Side-chain swaps in an antibody Fv modelled against a sulfite reductase domain

The antibody covered a patch of loops, flanked by helix and strand, on the flavodoxin-like domain of the sulfite reductase [NADPH] flavoprotein alpha-component from Thiocapsa roseopersicina. Glutamines and charged side chains lay there beside a hydrophobic stretch.

Target: ITILFGSQTGNAKAVAEQLGARASEQGMDARVISMGDFNPRKLSKEQWVLIVVSTHGEGEPPENAYALHAFIQDQGAGRLEQLPFAVLGLGDSSYEHFCRTAVDFDRRLAELGAQRILPLQCCALDYRSDTERWSSDAL

Starting Fv: VH: QVQLVQSGAEVKKPGASVKVSCKAFGYTFTRHNMHWVRQAPGQGLEWVGWIATLVGLANYAQKFQGRVTMTRDTSISTAYMELSRLRSDDTAVYYCAREGNTIGGLDIWGQGTMVTVSS VL: DIQMTQSPSSVSASVGDRVTIACRASESVIDYLNWYQQRPGKAPQLLIYAASNLLSGVPSRFSGSGSGTDFTLTINSLQPEDFATYYCQQQLNLPFTFGGGTKLEIK

The predicted pose of the binder on its target:
Amino acid sequence: ITILFGSQTGNAKAVAEQLGARASEQGMDARVISMGDFNPRKLSKEQWVLIVVSTHGEGEPPENAYALHAFIQDQGAGRLEQLPFAVLGLGDSSYEHFCRTAVDFDRRLAELGAQRILPLQCCALDYRSDTERWSSDAL
Amino acid sequence: QVQLVQSGAEVKKPGASVKVSCKAFGYTFTRHNMHWVRQAPGQGLEWVGWIATLVGLANYAQKFQGRVTMTRDTSISTAYMELSRLRSDDTAVYYCAREGNTIGGLDIWGQGTMVTVSS
Amino acid sequence: DIQMTQSPSSVSASVGDRVTIACRASESVIDYLNWYQQRPGKAPQLLIYAASNLLSGVPSRFSGSGSGTDFTLTINSLQPEDFATYYCQQQLNLPFTFGGGTKLEIK
């Protein structure tokens, strides 16, 4: 299982690391990787992908997510047939586009042939209980 | 031709269980999640739950938690919904419905299975 | 659970009329909002997904708009076959709740 995070202020990183620790405690081979350190072309080789990503400012992805976000939006990104995935978004619900980056990942991965195993979860500022539930369901 | 074909109508007594099947045709079964939606006579639509057909993970509406089980058999492209401890207010038409590949929407629906619960 | 409130619960209109049906979510669903048509005795059929995207094969007189909490289904130039009940559904958060429905009757 591969957990990819995109984080500007560290919240998404912390959630992803907690999820990875929980997965390892249950005996799973879990990898927690910053999107900035991940080669987007290797996405199709993953067996199970969990995306944890925040939205910055007026709906922009975090800086460490720019490359992966742009890659999946690109028309030539290639197919991700039958790749299980789930997306967790973090943001400030007072902004109109507070979960936009997560929405972009959720939609585009499905368009490329990946199979959503959980609905997109958008979490606002007090996100602990929402993330605990999503994490339990994802594992 | 893409379609979903459900098992036939059922009449059950309170306390019994029912298992409805939904067989998929004309598409790759594991590429689309399957939802179950019910409609009591003269009433609106109510979401019961869904199953991620590739991995077999299911989620249910809270009111059915503990009484419903959703499964699938990928070798015959068939999804199942089992509802236990039936009561008269479970009387409804039960639909299976396929989730589209992109931004959702239930784009293909089965014909519905009438489940009648009466003493 | 996200509550979906449709209005009106029923509407009578004549062939050729423009009809508008509203759907309000109790909290933002972004644009994860679908519209379905159900003719009497039939299974529902998807009309619109993601608030405004018309499913292939659905007549262009149907349109959807809105985001966040407030959504609208519009039927331009009502036809006799549009006699049906219309449902909105949010598909953002579990459980994926439906609105109560709007029954469209022809005068």

Numbering is sequential along each chain. The heavy chain covered target Gln115 to Pro119 and reached Trp48, Gln82 and Pro84, while the light chain met target Pro119, Leu120 and the helix bearing Arg107. All structures and binding outcomes here were predicted by computer, and none was measured. Each candidate was built on and compared with the best design so far, the template.

1. Heavy-chain L57I with light-chain L94M was expected to leave affinity about the same. Residue 57, in CDR-H2, traded target Ile117 for Trp48, and the methionine kept leucine's contact with target Pro119. Hydrophobic packing was apparently just redistributed.

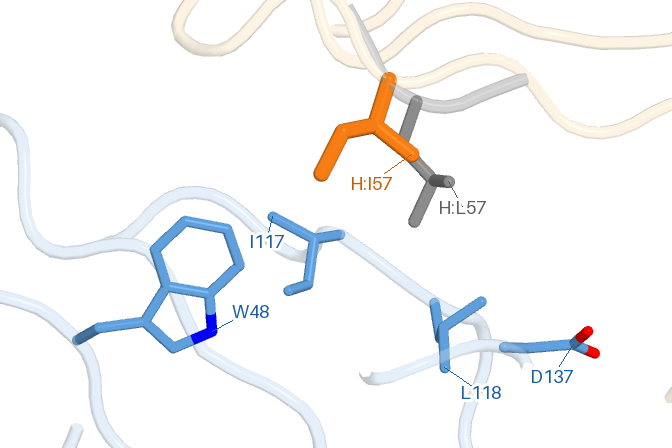
Heavy-chain L57I near target Trp48 and Ile117, with the old side chain gray, the new orange and target residues blue. Dashes in these pictures mark polar contacts in a single prediction; only those that persist from model to model count as bonds in the text.

2. Heavy-chain R31N/N101S made little difference to predicted affinity. In CDR-H1, residue 31 lost a salt bridge to target Glu81 but escaped the like charge of Arg79 and hydrogen-bonded to Gln82, plausibly an even trade. Residue 101 remained marginal.

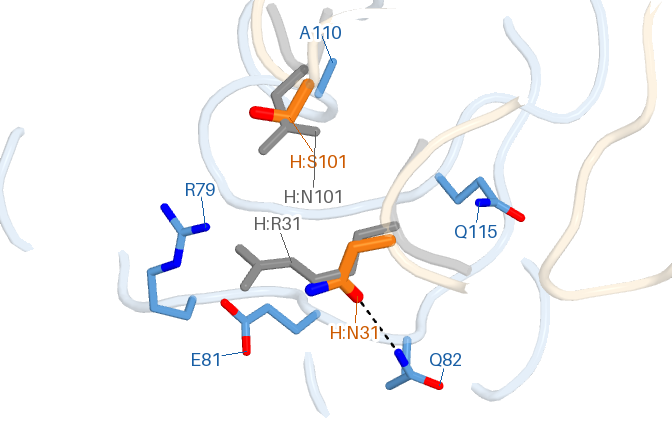
Heavy-chain R31N/N101S with target Arg79, Glu81, Gln82 and Ala110.

3. Heavy-chain R31N/T102V was likewise expected to be neutral. The asparagine again bonded to target Gln82, while in CDR-H3 the valine gave up threonine's packing against target Glu111 and backbone hydrogen bond to Arg116.

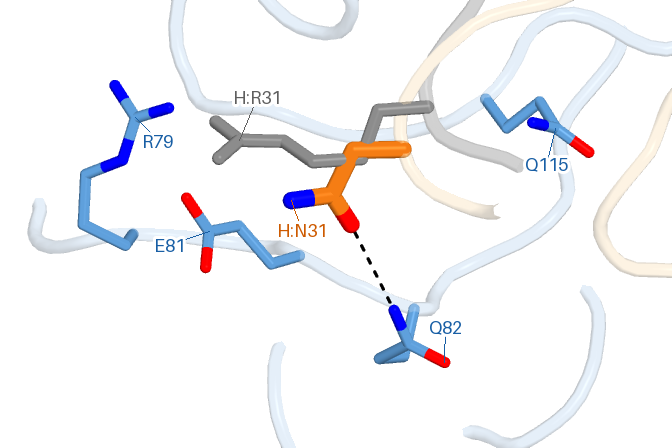
Heavy-chain R31N beside target Arg79, Glu81 and Gln82.

4. Heavy-chain H32T with light-chain I30V/L94V was expected to reduce affinity. Light-chain Val30 gained contact with target Val103 and Val94 stayed on target Pro119, but heavy-chain Trp50 and Leu54 lost packing against target Ile117 and Gln115. Those indirect losses may have mattered, though no single swap could be blamed.

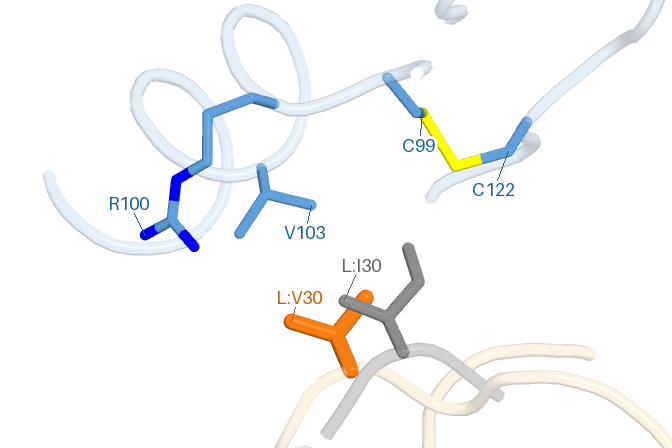
Light-chain I30V near target Cys99, Val103 and Cys122.

5. With heavy-chain T28Y/H32N, predicted affinity held steady. The tyrosine reached target Gln82 where threonine had made no lasting contact, and residue 32 still only grazed target Gln115. Loss of the bridge from heavy-chain Arg31 to target Glu81 perhaps offset the gain.

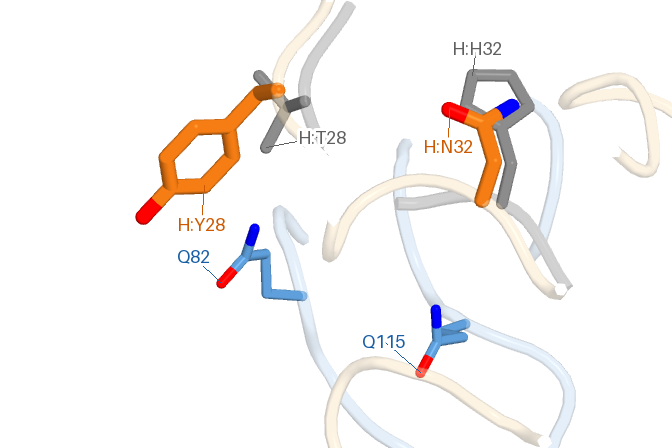
Heavy-chain T28Y/H32N with target Gln82 and Gln115.

6. Heavy-chain L57K/N101E/T102A was expected to enhance affinity slightly, and became the template. The lysine lay against target Leu118 instead of Ile117. Where asparagine had been marginal, the glutamate formed a salt bridge with target Arg79 and met Gly113, despite the nearby like charge of Glu81. The alanine kept contact with target Glu111 but lost the backbone bond to Arg116.

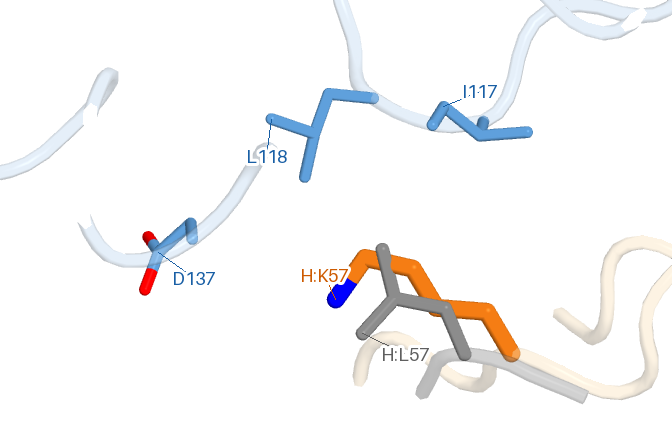
Heavy-chain L57K near target Ile117, Leu118 and Asp137.

7. No clear affinity change was expected from heavy-chain R31Y/E99Q. The tyrosine rested on target Glu81 without arginine's charge pairing, and the glutamine lost glutamate's bridge to target Arg116. Neither salt bridge seemed essential.

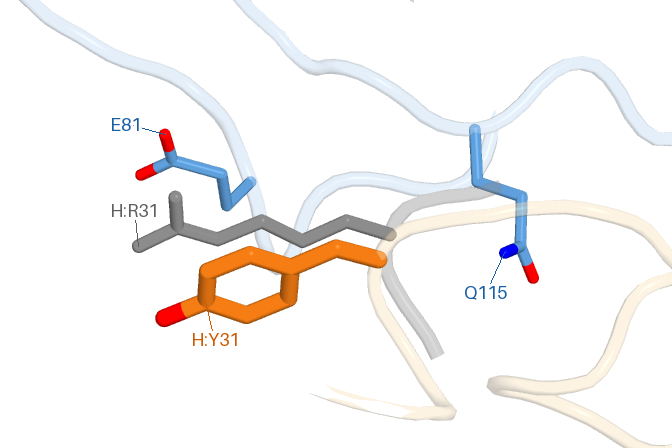
Heavy-chain R31Y beside target Glu81 and Gln115.

8. Heavy-chain K57D/N59I left predicted affinity much as it was. The short aspartate let go of target Leu118, and the isoleucine took over that packing, possibly compensating, although it sacrificed asparagine's hydrogen bond to the target Ile117 backbone.

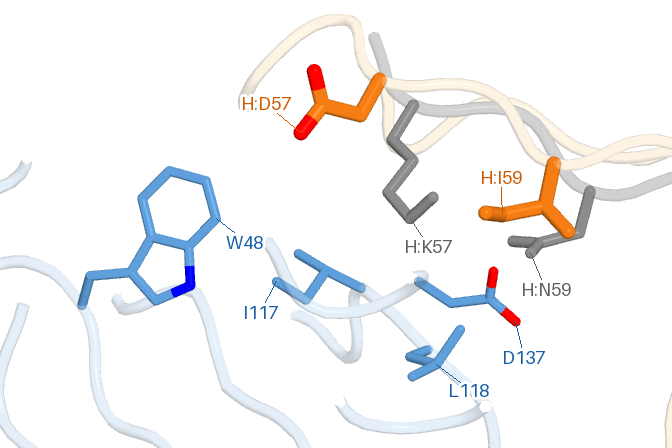
Heavy-chain K57D/N59I with target Trp48, Ile117 and Leu118.

9. Heavy-chain K57L/E101N was expected to preserve affinity. Leucine covered target Leu118 as lysine had, the bridge to target Arg79 disappeared, and heavy-chain Ala102 gained a backbone bond to target Arg116. Since this undid two of candidate 6's swaps, that pair seemed to contribute little.

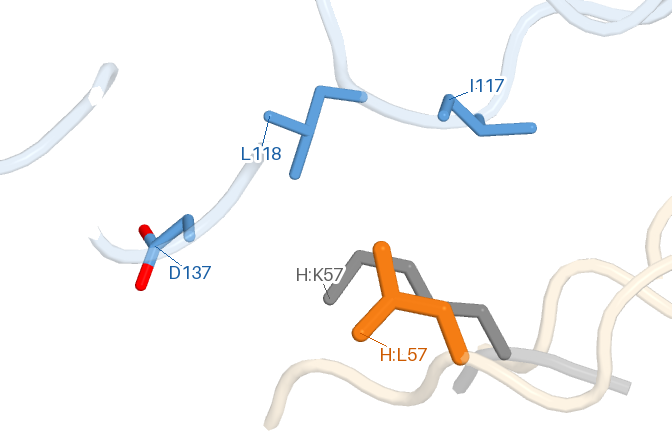
Heavy-chain K57L near target Ile117 and Leu118.

10. Reduced affinity was expected for heavy-chain H32T/E101N with light-chain L94W. The bridge to target Arg79 went again, while the tryptophan remained on target Pro119. E101N had just been tolerated, so suspicion fell on Thr32 or the replacement of light-chain Leu94, both shared with candidate 4.

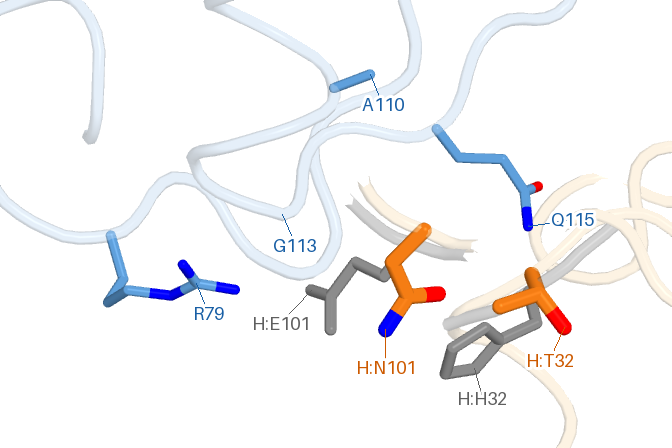
Heavy-chain H32T/E101N with target Arg79, Gly113 and Gln115.

11. Heavy-chain E101D with light-chain Y32M was expected to reduce affinity. The CDR-L1 tyrosine had lain against target Val103, Arg107 and Leu120 and hydrogen-bonded to Asp106; methionine, lacking ring and hydroxyl, merely brushed the helix. The shorter aspartate also lost contact, but given the tolerance at position 101, losing tyrosine was the likelier cause.

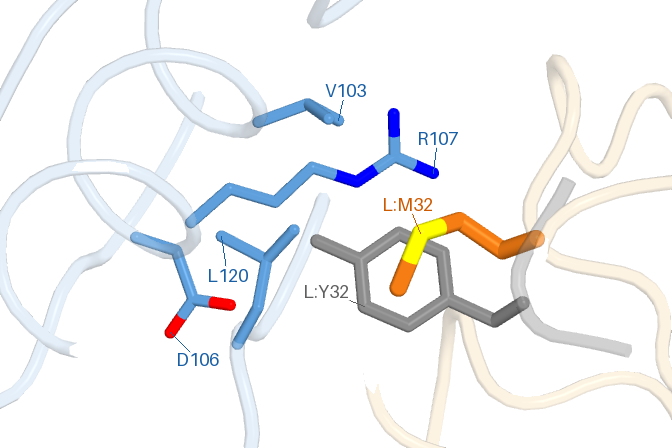
Light-chain Y32M near target Val103, Asp106, Arg107 and Leu120.

12. Heavy-chain T53N/L54T slightly reduced expected affinity. Both new residues still hydrogen-bonded to target Gln115, but leucine's packing against target Gln82, Pro84 and Gln115 vanished. A small polar side chain apparently could not replace that hydrophobic cover.

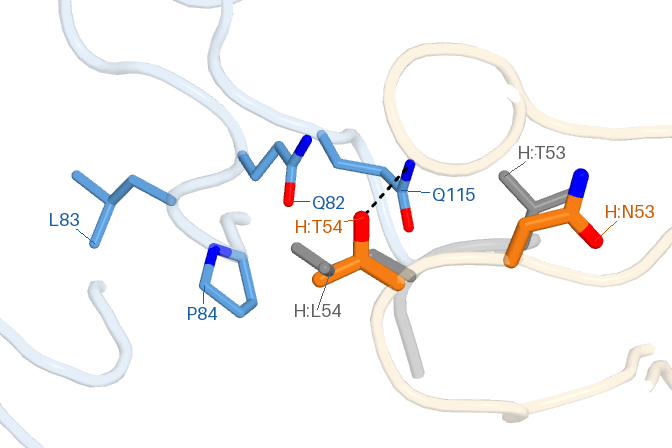
Heavy-chain T53N/L54T with target Gln82, Pro84 and Gln115.

13. Heavy-chain H32D/G104Y was expected to enhance affinity and was carried forward. Where glycine had made no lasting contact, the CDR-H3 tyrosine settled against target Arg116, and aromatic rings are good partners for arginine. The aspartate, like histidine, only skimmed target Gln115. The ring was the more obvious explanation, though it was never tested alone.

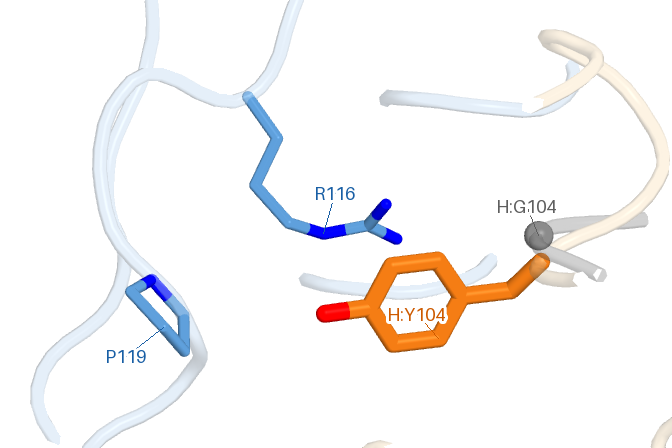
Heavy-chain G104Y beside target Arg116 and Pro119.

14. Predicted affinity fell with heavy-chain T53Y and light-chain I30M. The methionine gained packing against target Cys99 and Val103, but the tyrosine lost threonine's hydrogen bond to target Gln115. Heavy-chain Thr30 and Asn33 also lost contacts with that glutamine, suggesting that the bulky ring disturbed its surroundings.

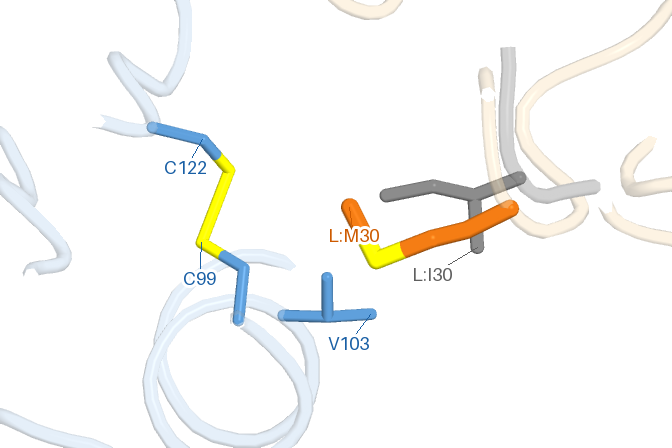
Light-chain I30M near target Cys99, Val103 and Cys122.

15. Heavy-chain R31S/G100N enhanced expected affinity, giving a new template. The serine gave up the bridge to target Glu81, and residue 100 made no stable contact before or after. Heavy-chain Glu101, however, left target Arg79 for Gln115 and Arg116, while heavy-chain Glu99 lost its bridge to the latter. The benefit may have come indirectly, through a rearranged CDR-H3.

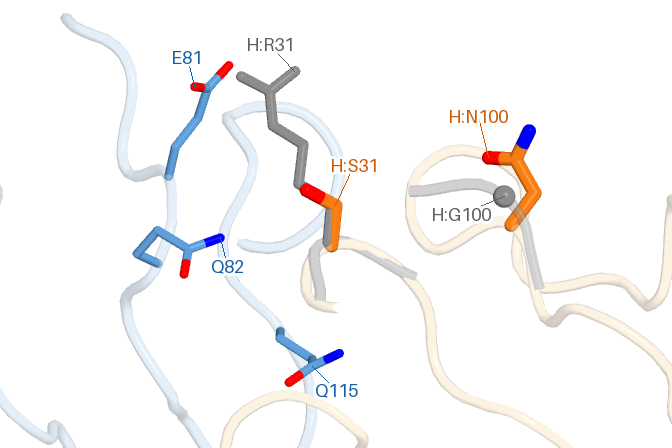
Heavy-chain R31S/G100N with target Glu81, Gln82 and Gln115.

16. Heavy-chain E101S/L106D was expected to have little effect on affinity. Serine lost glutamate's hold on target Gln115 and Arg116, and heavy-chain residue 106 stayed out of contact. Heavy-chain Glu99 regained its bridge to target Arg116, so one acid may have stood in for another.

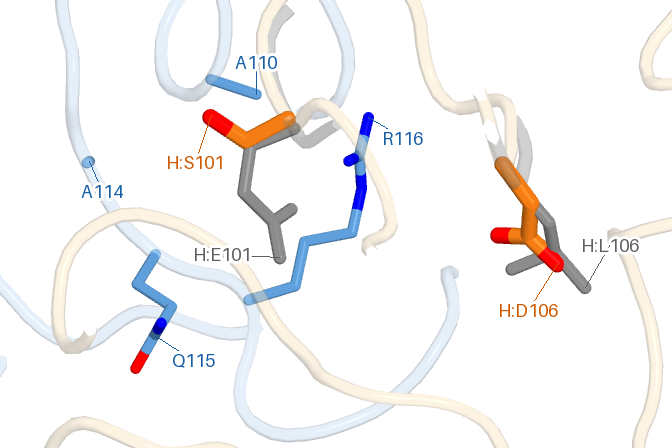
Heavy-chain E101S/L106D with target Ala110, Gln115 and Arg116.

17. For heavy-chain L54H/N59I, expected affinity was essentially unchanged. Histidine lost leucine's contact with target Pro84 but still lay against Gln82 and bonded to its backbone, while the isoleucine gained packing on target Leu118. Unlike threonine, histidine was perhaps large enough to fill position 54.

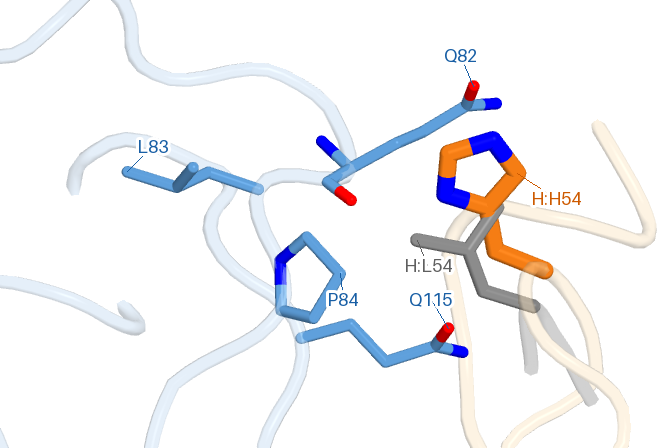
Heavy-chain L54H near target Gln82, Pro84 and Gln115.

18. A slight enhancement of affinity was expected from heavy-chain A58T/E99N, which became the template. Neither new residue held the target, and the old glutamate had only grazed target Arg116. Any benefit was probably indirect: heavy-chain Asp32 gained a backbone bond to target Gln115, and heavy-chain Lys57 and Asn59 engaged target Ile117.

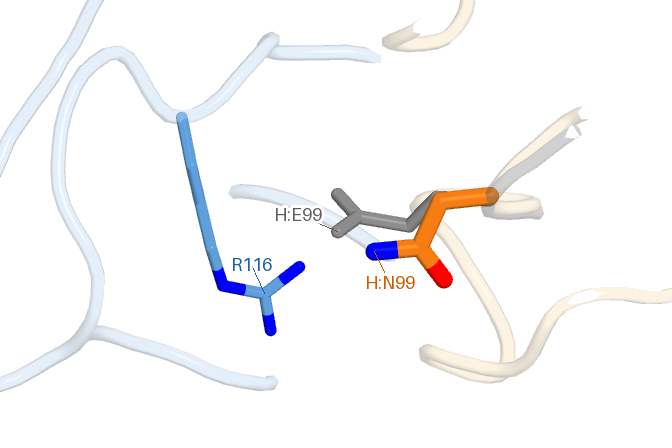
Heavy-chain E99N beside target Arg116.

19. Heavy-chain N33S/M34I scarcely altered predicted affinity. Serine lost asparagine's hydrogen bonds to target Gln115 and the Arg116 backbone, and residue 34 stayed off the interface. The contacts did not explain this tolerance.

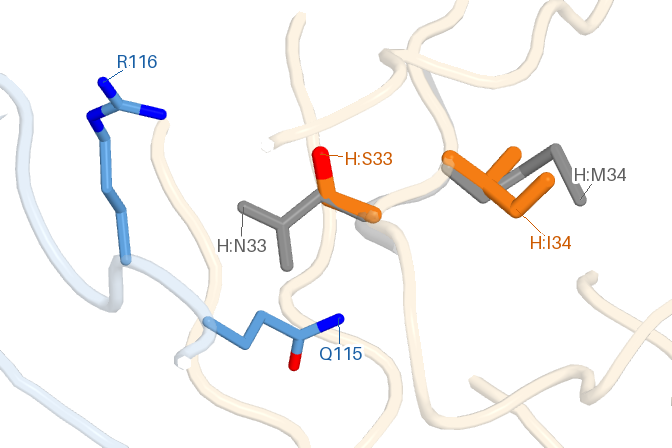
Heavy-chain N33S/M34I with target Gln115 and Arg116.

The best design was candidate 18, carrying heavy-chain R31S/H32D/L57K/A58T/E99N/G100N/N101E/T102A/G104Y and the original light chain. Its interface was confidently modelled, and its predicted binding was far better than at the start.

Final Fv: VH: QVQLVQSGAEVKKPGASVKVSCKAFGYTFTSDNMHWVRQAPGQGLEWVGWIATLVGKTNYAQKFQGRVTMTRDTSISTAYMELSRLRSDDTAVYYCARNNEAIYGLDIWGQGTMVTVSS VL: DIQMTQSPSSVSASVGDRVTIACRASESVIDYLNWYQQRPGKAPQLLIYAASNLLSGVPSRFSGSGSGTDFTLTINSLQPEDFATYYCQQQLNLPFTFGGGTKLEIK

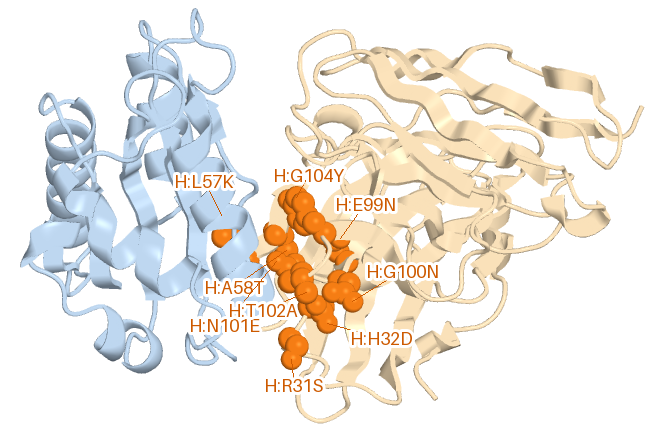
The final complex, with the target pale blue, the binder pale orange and side chains differing from the start as orange spheres.

The predictions favored a binder built around target Gln115 to Pro119. Target Gln115 took hydrogen bonds from CDR-H1 and a small polar heavy-chain Thr53. Target Arg116 suited an aromatic ring and an acid, supplied by heavy-chain Tyr104 and Glu101. Heavy-chain Trp50, Leu54 and Val55, with light-chain Leu94 and Phe96, provided hydrophobic cover, while light-chain Asp31 and Tyr32 met the target helix with a negative charge, a ring and a hydroxyl. Heavy-chain positions 31 and 57 were permissive, and bridges to target Arg79 and Glu81 appeared dispensable. The swaps to avoid, all inferred from combinations, were a bulky residue at heavy-chain 53, a small polar one at 54, loss of light-chain Tyr32, and heavy-chain Thr32 paired with replacement of light-chain Leu94.